The target is a putative DNA-binding ribbon-helix-helix protein from Sphingomonas: MTLEPPPGGFRGPVKRSITIAGHQTSISLEPVFWQALEAQAAARALPLSALVAAIDHARITKDDSPNLASAIRTWLFVERP

We start from this 76-residue minibinder: SNLTPEEWADINAEIAKKVIKENPDAAEILRDPLEAAKEKGFLTDEFIKRLEELKEETGDPVVKRNAEELIEILKN

Modelled complex:
């Protein structure tokens, strides 16, 4: 239970720029996913950008090509240790 | 390091509930993650039960509709 009702102040994705292979990539993820992704990077002793790059590489090698934000959300749901 | 099905459901149900409460388009956000988890056998009746509890306990019709949509995805 918290101080706020429906989270109007936390609505929608937060956009961040992440550098991948020398290019800035803009990624929009909801705060709960940013928090989970940062925790996974810390648990693996990786910079956030390195973890994102690994997820992006795995996405590109598959034939279905989902967008990067969706790939990150999916990875967090099914690949979390 | 391996989670029990109940622990897995607890962690991911909390993420799903937060998306449901904070985003009117929760089904679009969560469709791919939930379908992938379903295909791998990670989502169990326990996860669905937690969404049904949220649907029944909420007074917010948007949250109720979001929960209903996600439950339908999981049951089909």
């Amino acid at each position: 239970m918290t101080l706020e009702p429906p989270p109007g102040g936390f609505r929608g994705p937060v956009k961040r720029s992440i550098t991948i292979a020398g290019h800035q990539t803009s990624i929009s993820l909801e705060p709960v996913f940013w928090q989970a992704l940062e925790a996974q990077a810390a648990a693996r002793a990786l910079p956030l950008s390195a973890l994102v790059a690994a997820i992006d590489h795995a996405r590109i090698t598959k034939d279905d090509s989902p967008n990067l934000a969706s790939a990150i959300r999916t990875w967090l749901f099914v690949e979390r240790p | 390091s391996n989670l029990t099905p109940e622990e897995w459901a607890d962690i991911n149900a909390e993420i799903a509930k937060k998306v449901i409460k904070e985003n009117p388009d929760a089904a679009e956000i969560l469709r791919d993650p939930l379908e992938a988890a379903k295909e791998k056998g990670f989502l169990t009746d326990e996860f669905i039960k937690r969404l049904e509890e949220l649907k029944e306990e909420t007074g917010d019709p948007v949250v109720k509709r979001n929960a209903e949509e996600l439950i339908e995805i999981l049951k089909n």

The site is a hydrophobic patch formed by the target's helical residues V32, F33, F77 and V78, bordered by E30, S70, R73 and T74. The binder covers it with its first two helices, gathering W8, N12, I15, L30, P33 and L34 around target F77.

Every structure and binding outcome here is a computational prediction, and none is a measurement. We compare each variant with the reference, the best design so far, and carry substitutions forward only when they improve on it.

## Variant 1

With N12I+N23K, predicted binding is greatly reduced. In the reference, N12 on helix 1 rests against target F77, while loop residue N23 grazes target R11, G12 and E30. The variant cannot be placed reliably, so its contacts offer no explanation.

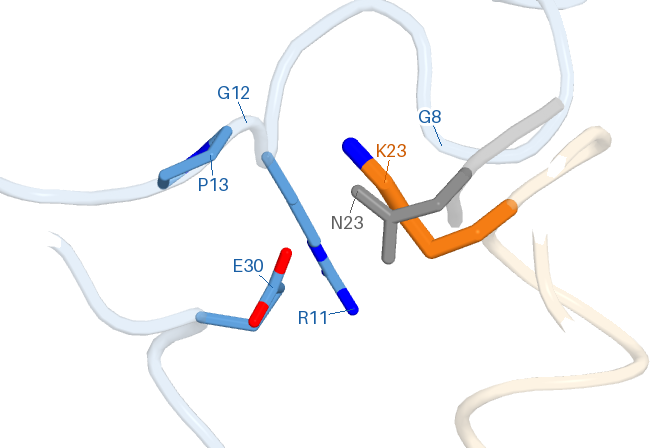
N23K near target R11, G12 and E30, with the old side chain in gray, the new one in orange and target residues in blue. Only one of the repeated predictions is pictured each time, with dashes for its possible hydrogen bonds; the text follows the consensus of the predictions, so the two can differ.

## Variant 2

A13Y+L70F leaves predicted binding essentially unchanged. Neither position, on helices 1 and 4, holds a steady target contact before or after. New contacts elsewhere, including binder A37 against target F77, bring no clear benefit.

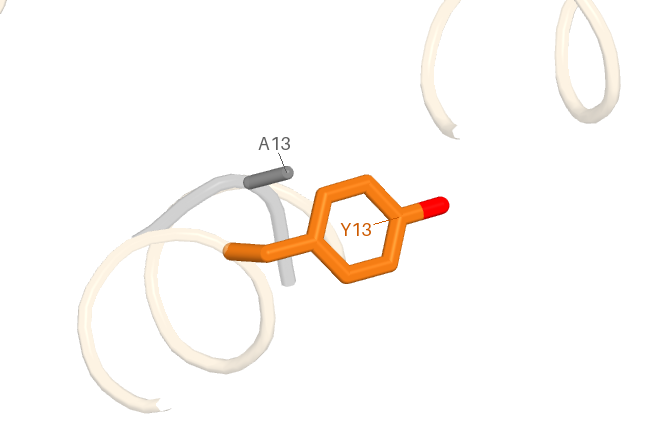
A13Y, with no target residue close enough to be drawn.

## Variant 3

Predicted binding is reduced by E22N+K40W. Beforehand, E22 on helix 1 brushes target F10 and R11, and K40 on helix 2 lies against target V78. Afterward the binding arrangement is uncertain, and we cannot single out either substitution.

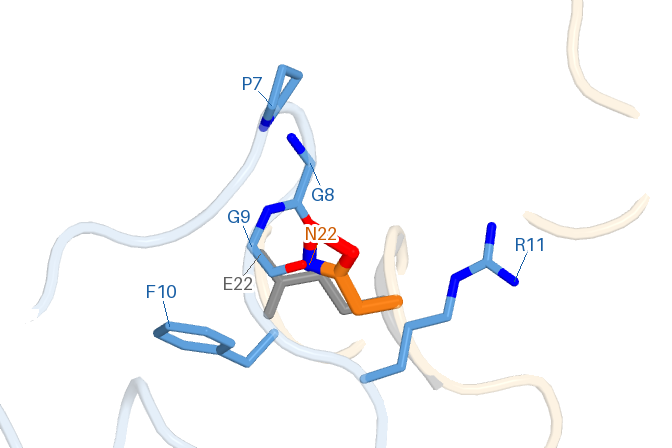
E22N beside the target stretch from P7 to R11.

## Variant 4

Next is W8Y+I29Q, and predicted binding is sharply reduced. Binder W8 ordinarily touches target F77, and I29 on helix 2 leans on target E30 and R73. A smaller ring and a polar amide might weaken that packing, but we have no dependable complex to check.

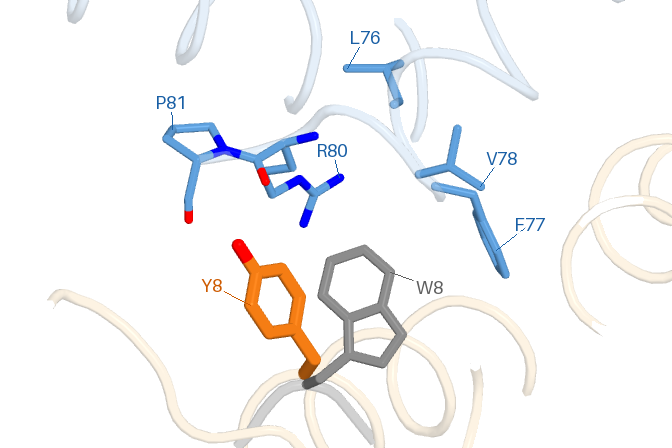
W8Y, laid onto the reference's pose, with target F77, V78, R80 and P81.

## Variant 5

For L30M+L70F, predicted binding is improved, giving us a new reference. On helix 2, methionine keeps leucine's contact with target F77 and also reaches target F33. Elsewhere, binder A37 and V62 pick up target F77 and L3, respectively.

Binder position 70 still makes no steady contact, and L70F brought no gain alongside A13Y. The likelier contributor is therefore M30, whose long, flexible chain can fit against both aromatic rings.

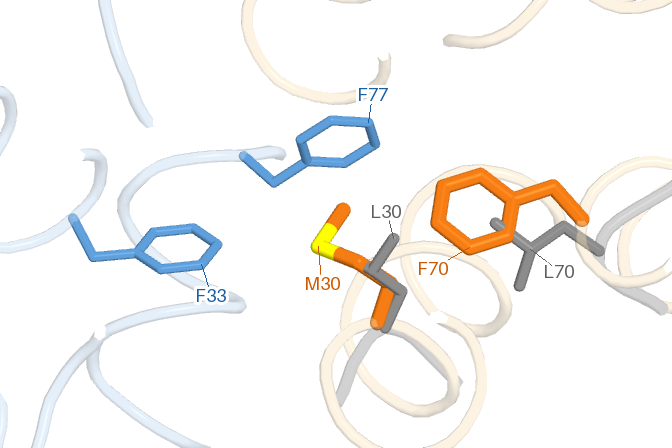
L30M+L70F, with target F33 and F77.

## Variant 6

Predicted binding is greatly reduced with N12F+P33N. Both original residues touch target F77, and P33 on helix 2 also meets target R73 and T74. Trading that compact ring for an amide may disrupt a close fit, although the variant has no trustworthy placement and N12F could also be responsible.

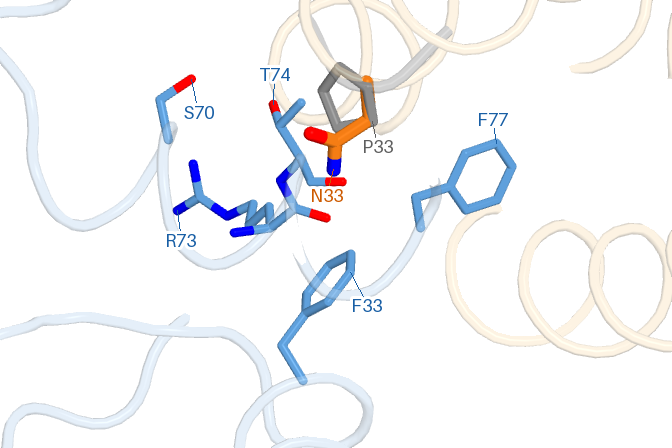
P33N, laid onto the reference's pose, with target R73, T74 and F77.

## Variant 7

S1R+E22K gives reduced predicted binding. In the current reference, binder E22 packs against target R11, and their backbones share a hydrogen bond. K22 only skims target F10 and R11, perhaps because lysine and arginine repel. At the binder's tip, R1 gains just a glancing touch of target R80 and P81, while binder V62 loses target L3.

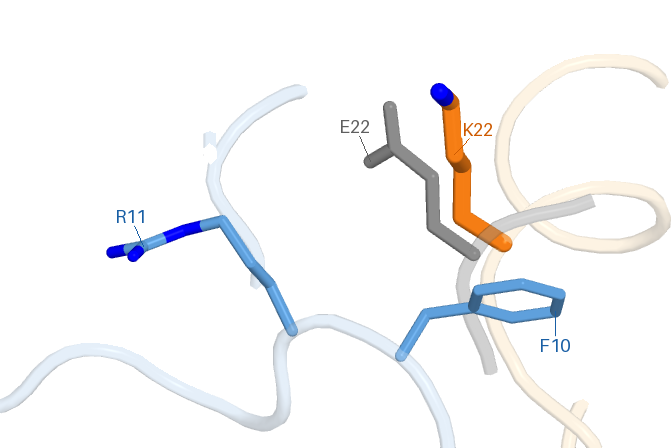
E22K beside target F10 and R11.

## Variant 8

When we try I11L+I29F, predicted binding is reduced. Position 11 on helix 1 still touches target R80, and position 29 retains target E30, F33 and R73. Binder V62 loses target L3, but the contacts at the substituted positions do not explain the decline.

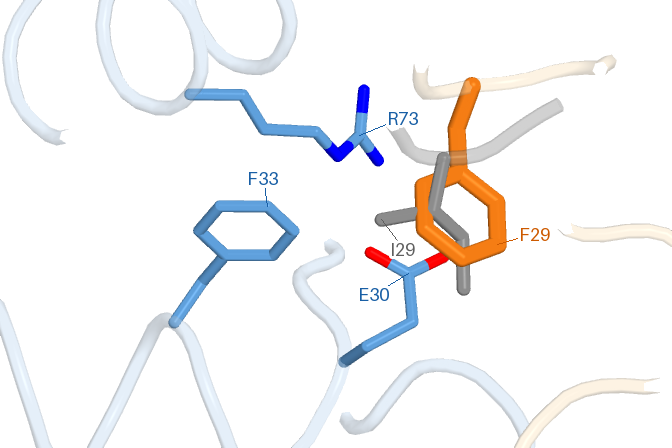
I29F with target E30, F33 and R73.

## Variant 9

With L34M+R65M, predicted binding is reduced. Methionine at 34, on helix 2, simply inherits leucine's contact with target F77. On helix 4, position 65 gives up its faint touch of target M1 and L3. Indirect losses may matter more: binder E22 loses its backbone bond to target R11, and binder P24 and V62 release target F10 and L3.

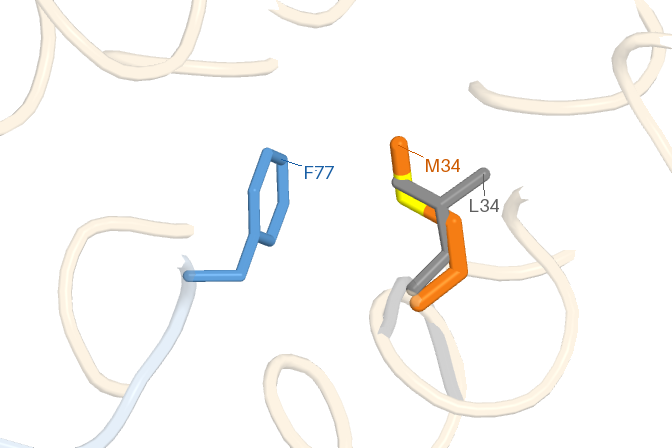
L34M next to target F77.

## Variant 10

Predicted binding is improved by P5D+F42V, and both substitutions join the reference. Early in helix 1, a proline with no steady contact becomes an aspartate that forms a salt bridge with target R80. Binder W8 also gains packing against target V78 and E79. Loop position 42 only grazes target V78 either way, so the charge pair is the more plausible cause, though it is not tested alone.

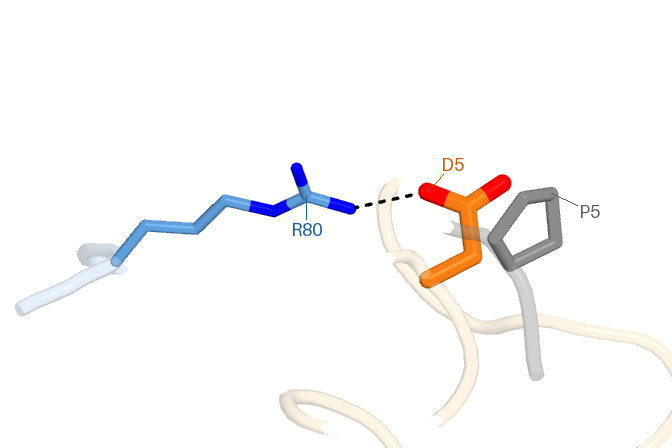
P5D with target R80.

## Variant 11

D5E+E22L results in reduced predicted binding. Glutamate at binder position 5 keeps the negative charge but loses the bridge to target R80, suggesting that side-chain length matters too. Binder L22 preserves both the packing and the backbone bond with target R11, although removing an acid near that arginine may also cost something.

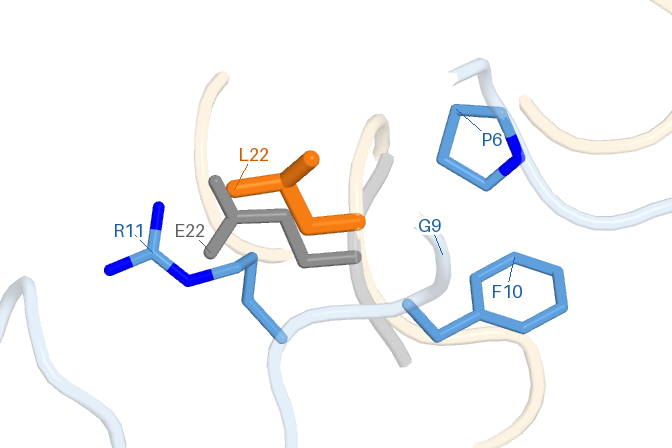
E22L with target P6, F10 and R11.

## Variant 12

For A36W+K40M, both on helix 2, predicted binding is strongly reduced. Tryptophan packs against target T74 and V78, which alanine scarcely reached. Methionine, however, loses the lysine's packing against target V78 and its salt bridge with target E79, and binder I29 releases target R73. Lysine probably suits this spot because it offers both a hydrocarbon stem and a charged tip.

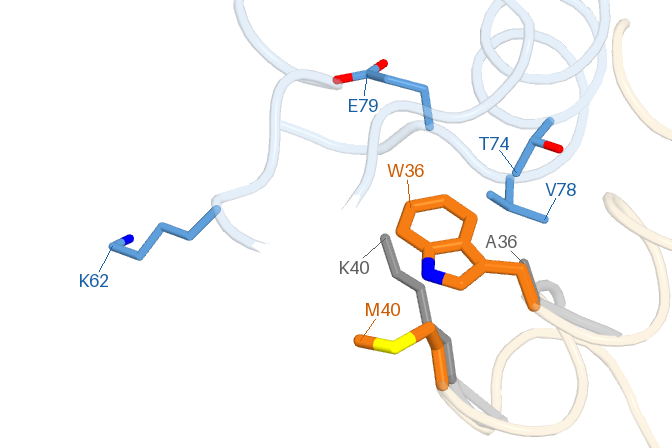
A36W+K40M with target T74, V78 and E79.

## Variant 13

Predicted binding is reduced with N23D+P61K. Aspartate in the binder loop puts a negative charge close to target E30, where neutral asparagine made light contact. On helix 4, lysine loses the proline's packing against target L3. Either effect could outweigh the contact that binder W8 gains with target F77.

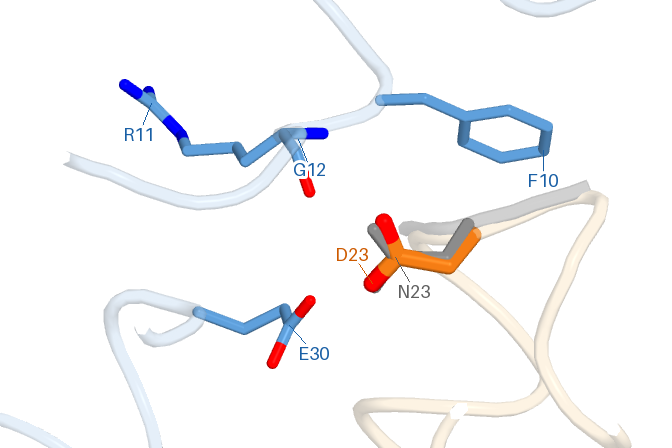
N23D with target F10, R11, G12 and E30.

## Variant 14

With N12H+K49E, predicted binding is improved, and we carry both forward. Like asparagine, binder H12 packs against target F77 and hydrogen-bonds to its backbone. Position 49 on helix 3 has no steady contact in either form. Histidine may offer a broader packing surface while keeping the bond, but these unchanged contacts cannot settle the cause.

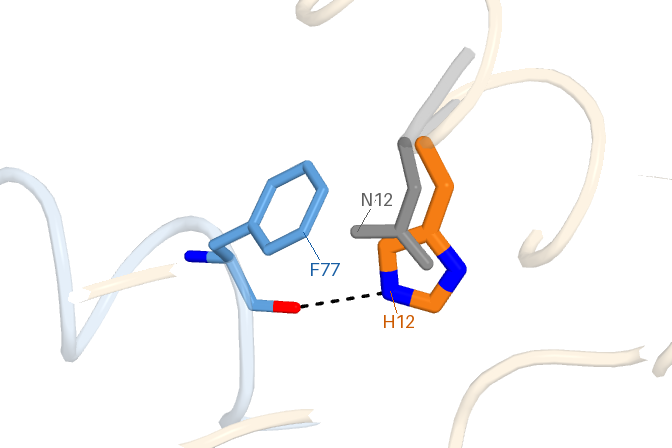
N12H beside target F77.

## Variant 15

M30V+L43I leaves predicted binding greatly reduced. The shorter V30 keeps target F33 but loses target F77, and loop position 43 loses that same ring. Binder H12 gains a hydrogen bond to the backbone of target L76, but binder T4 loses its backbone bond to target R80, and W8 releases target V78 and E79. Both new side chains branch close to the backbone, which may keep them from reaching the ring.

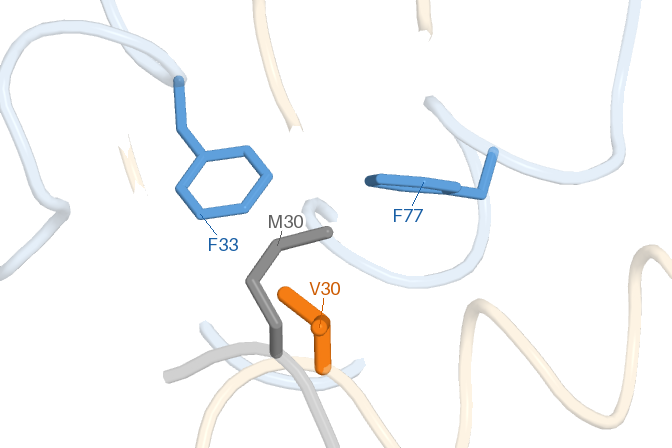
M30V with target F33 and F77.

## Variant 16

Predicted binding is improved with K21L+P24R, which becomes the reference. On helix 1, K21 hardly reached target P6, whereas leucine settles against target L3 and E4. Loop position 24 keeps its contact with target F10.

Binder L54 now meets target L3 too, and binder T58 hydrogen-bonds to target E4 and the backbone of target L3. The leucine may help seat the target's N-terminal tail on a nonpolar surface, although R24 could contribute.

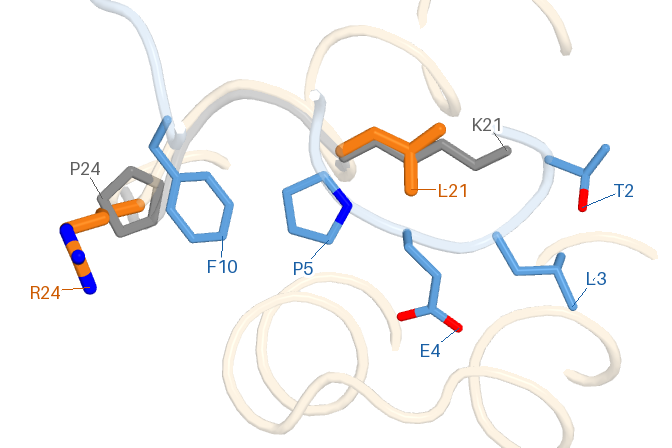
K21L+P24R with target L3, E4, P5 and F10.

## Variant 17

For W8A+A36W, predicted binding is reduced. Alanine loses all of binder W8's packing along target V78 to P81, and binder S1 and L3 lose their hold on the target's C-terminus. W36 adds packing against target T74 and V78 and a hydrogen bond to target E79, apparently too little to compensate.

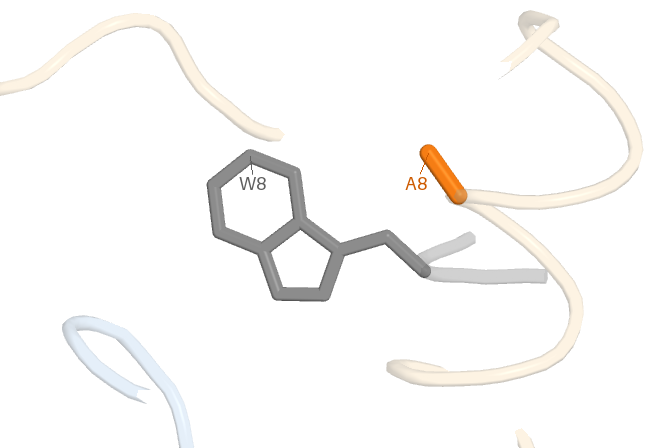
W8A, with the old binder laid onto the new pose and no target residue close enough to be drawn.

## Variant 18

D5W+D60H yields reduced predicted binding. Tryptophan loses the salt bridge to target R80, and binder S1 and L3 again release the target's C-terminus. In a binder loop, H60 keeps target P5, gains target F10 and removes a like-charge pairing with target E4, but loses the backbone hydrogen bond to that glutamate. The lost polar contacts may outweigh the gains.

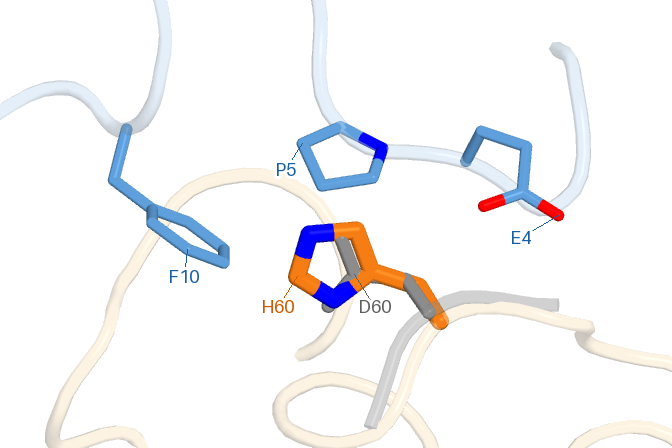
D60H with target E4, P5 and F10.

## What the predictions favor

The best design is variant 16, carrying P5D+N12H+K21L+P24R+L30M+F42V+K49E+L70F. Its predicted binding is greatly improved over the start, and its interface is modelled with confidence.

Here is its sequence: SNLTDEEWADIHAEIAKKVILENRDAAEIMRDPLEAAKEKGVLTDEFIERLEELKEETGDPVVKRNAEEFIEILKN

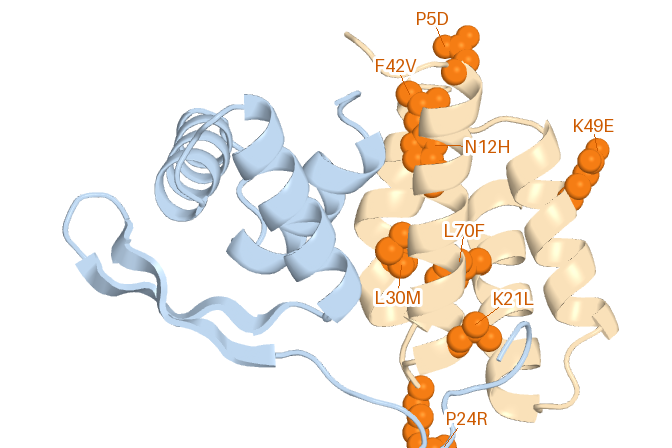
The final complex, with the target in pale blue, the binder in pale orange and side chains that differ from the start as orange spheres.

At the center, the predictions favor a nonpolar enclosure for target F77, built from binder I15, M30, P33, L34, A37, L43 and F47. Flexible methionine at 30 also spans to target F33, and histidine at 12 combines packing with a hydrogen bond.

At the target's C-terminal end, they favor a large aromatic at binder position 8, a short acid at 5 facing target R80, and lysine at 40 facing target E79. Toward the other end, binder L21, L54 and T58 hold target L3 and E4, while binder E22 pairs with target R11.

Because substitutions came in pairs, the cautions are inferences. The predictions argue against shortening binder positions 8 or 30, replacing I29 or P33, putting an acid at 23 near target E30, or counting on bulk at 36 to repay lost contacts. They favor keeping the core closely packed and the charged side chains of D5, E22 and K40 in place around it.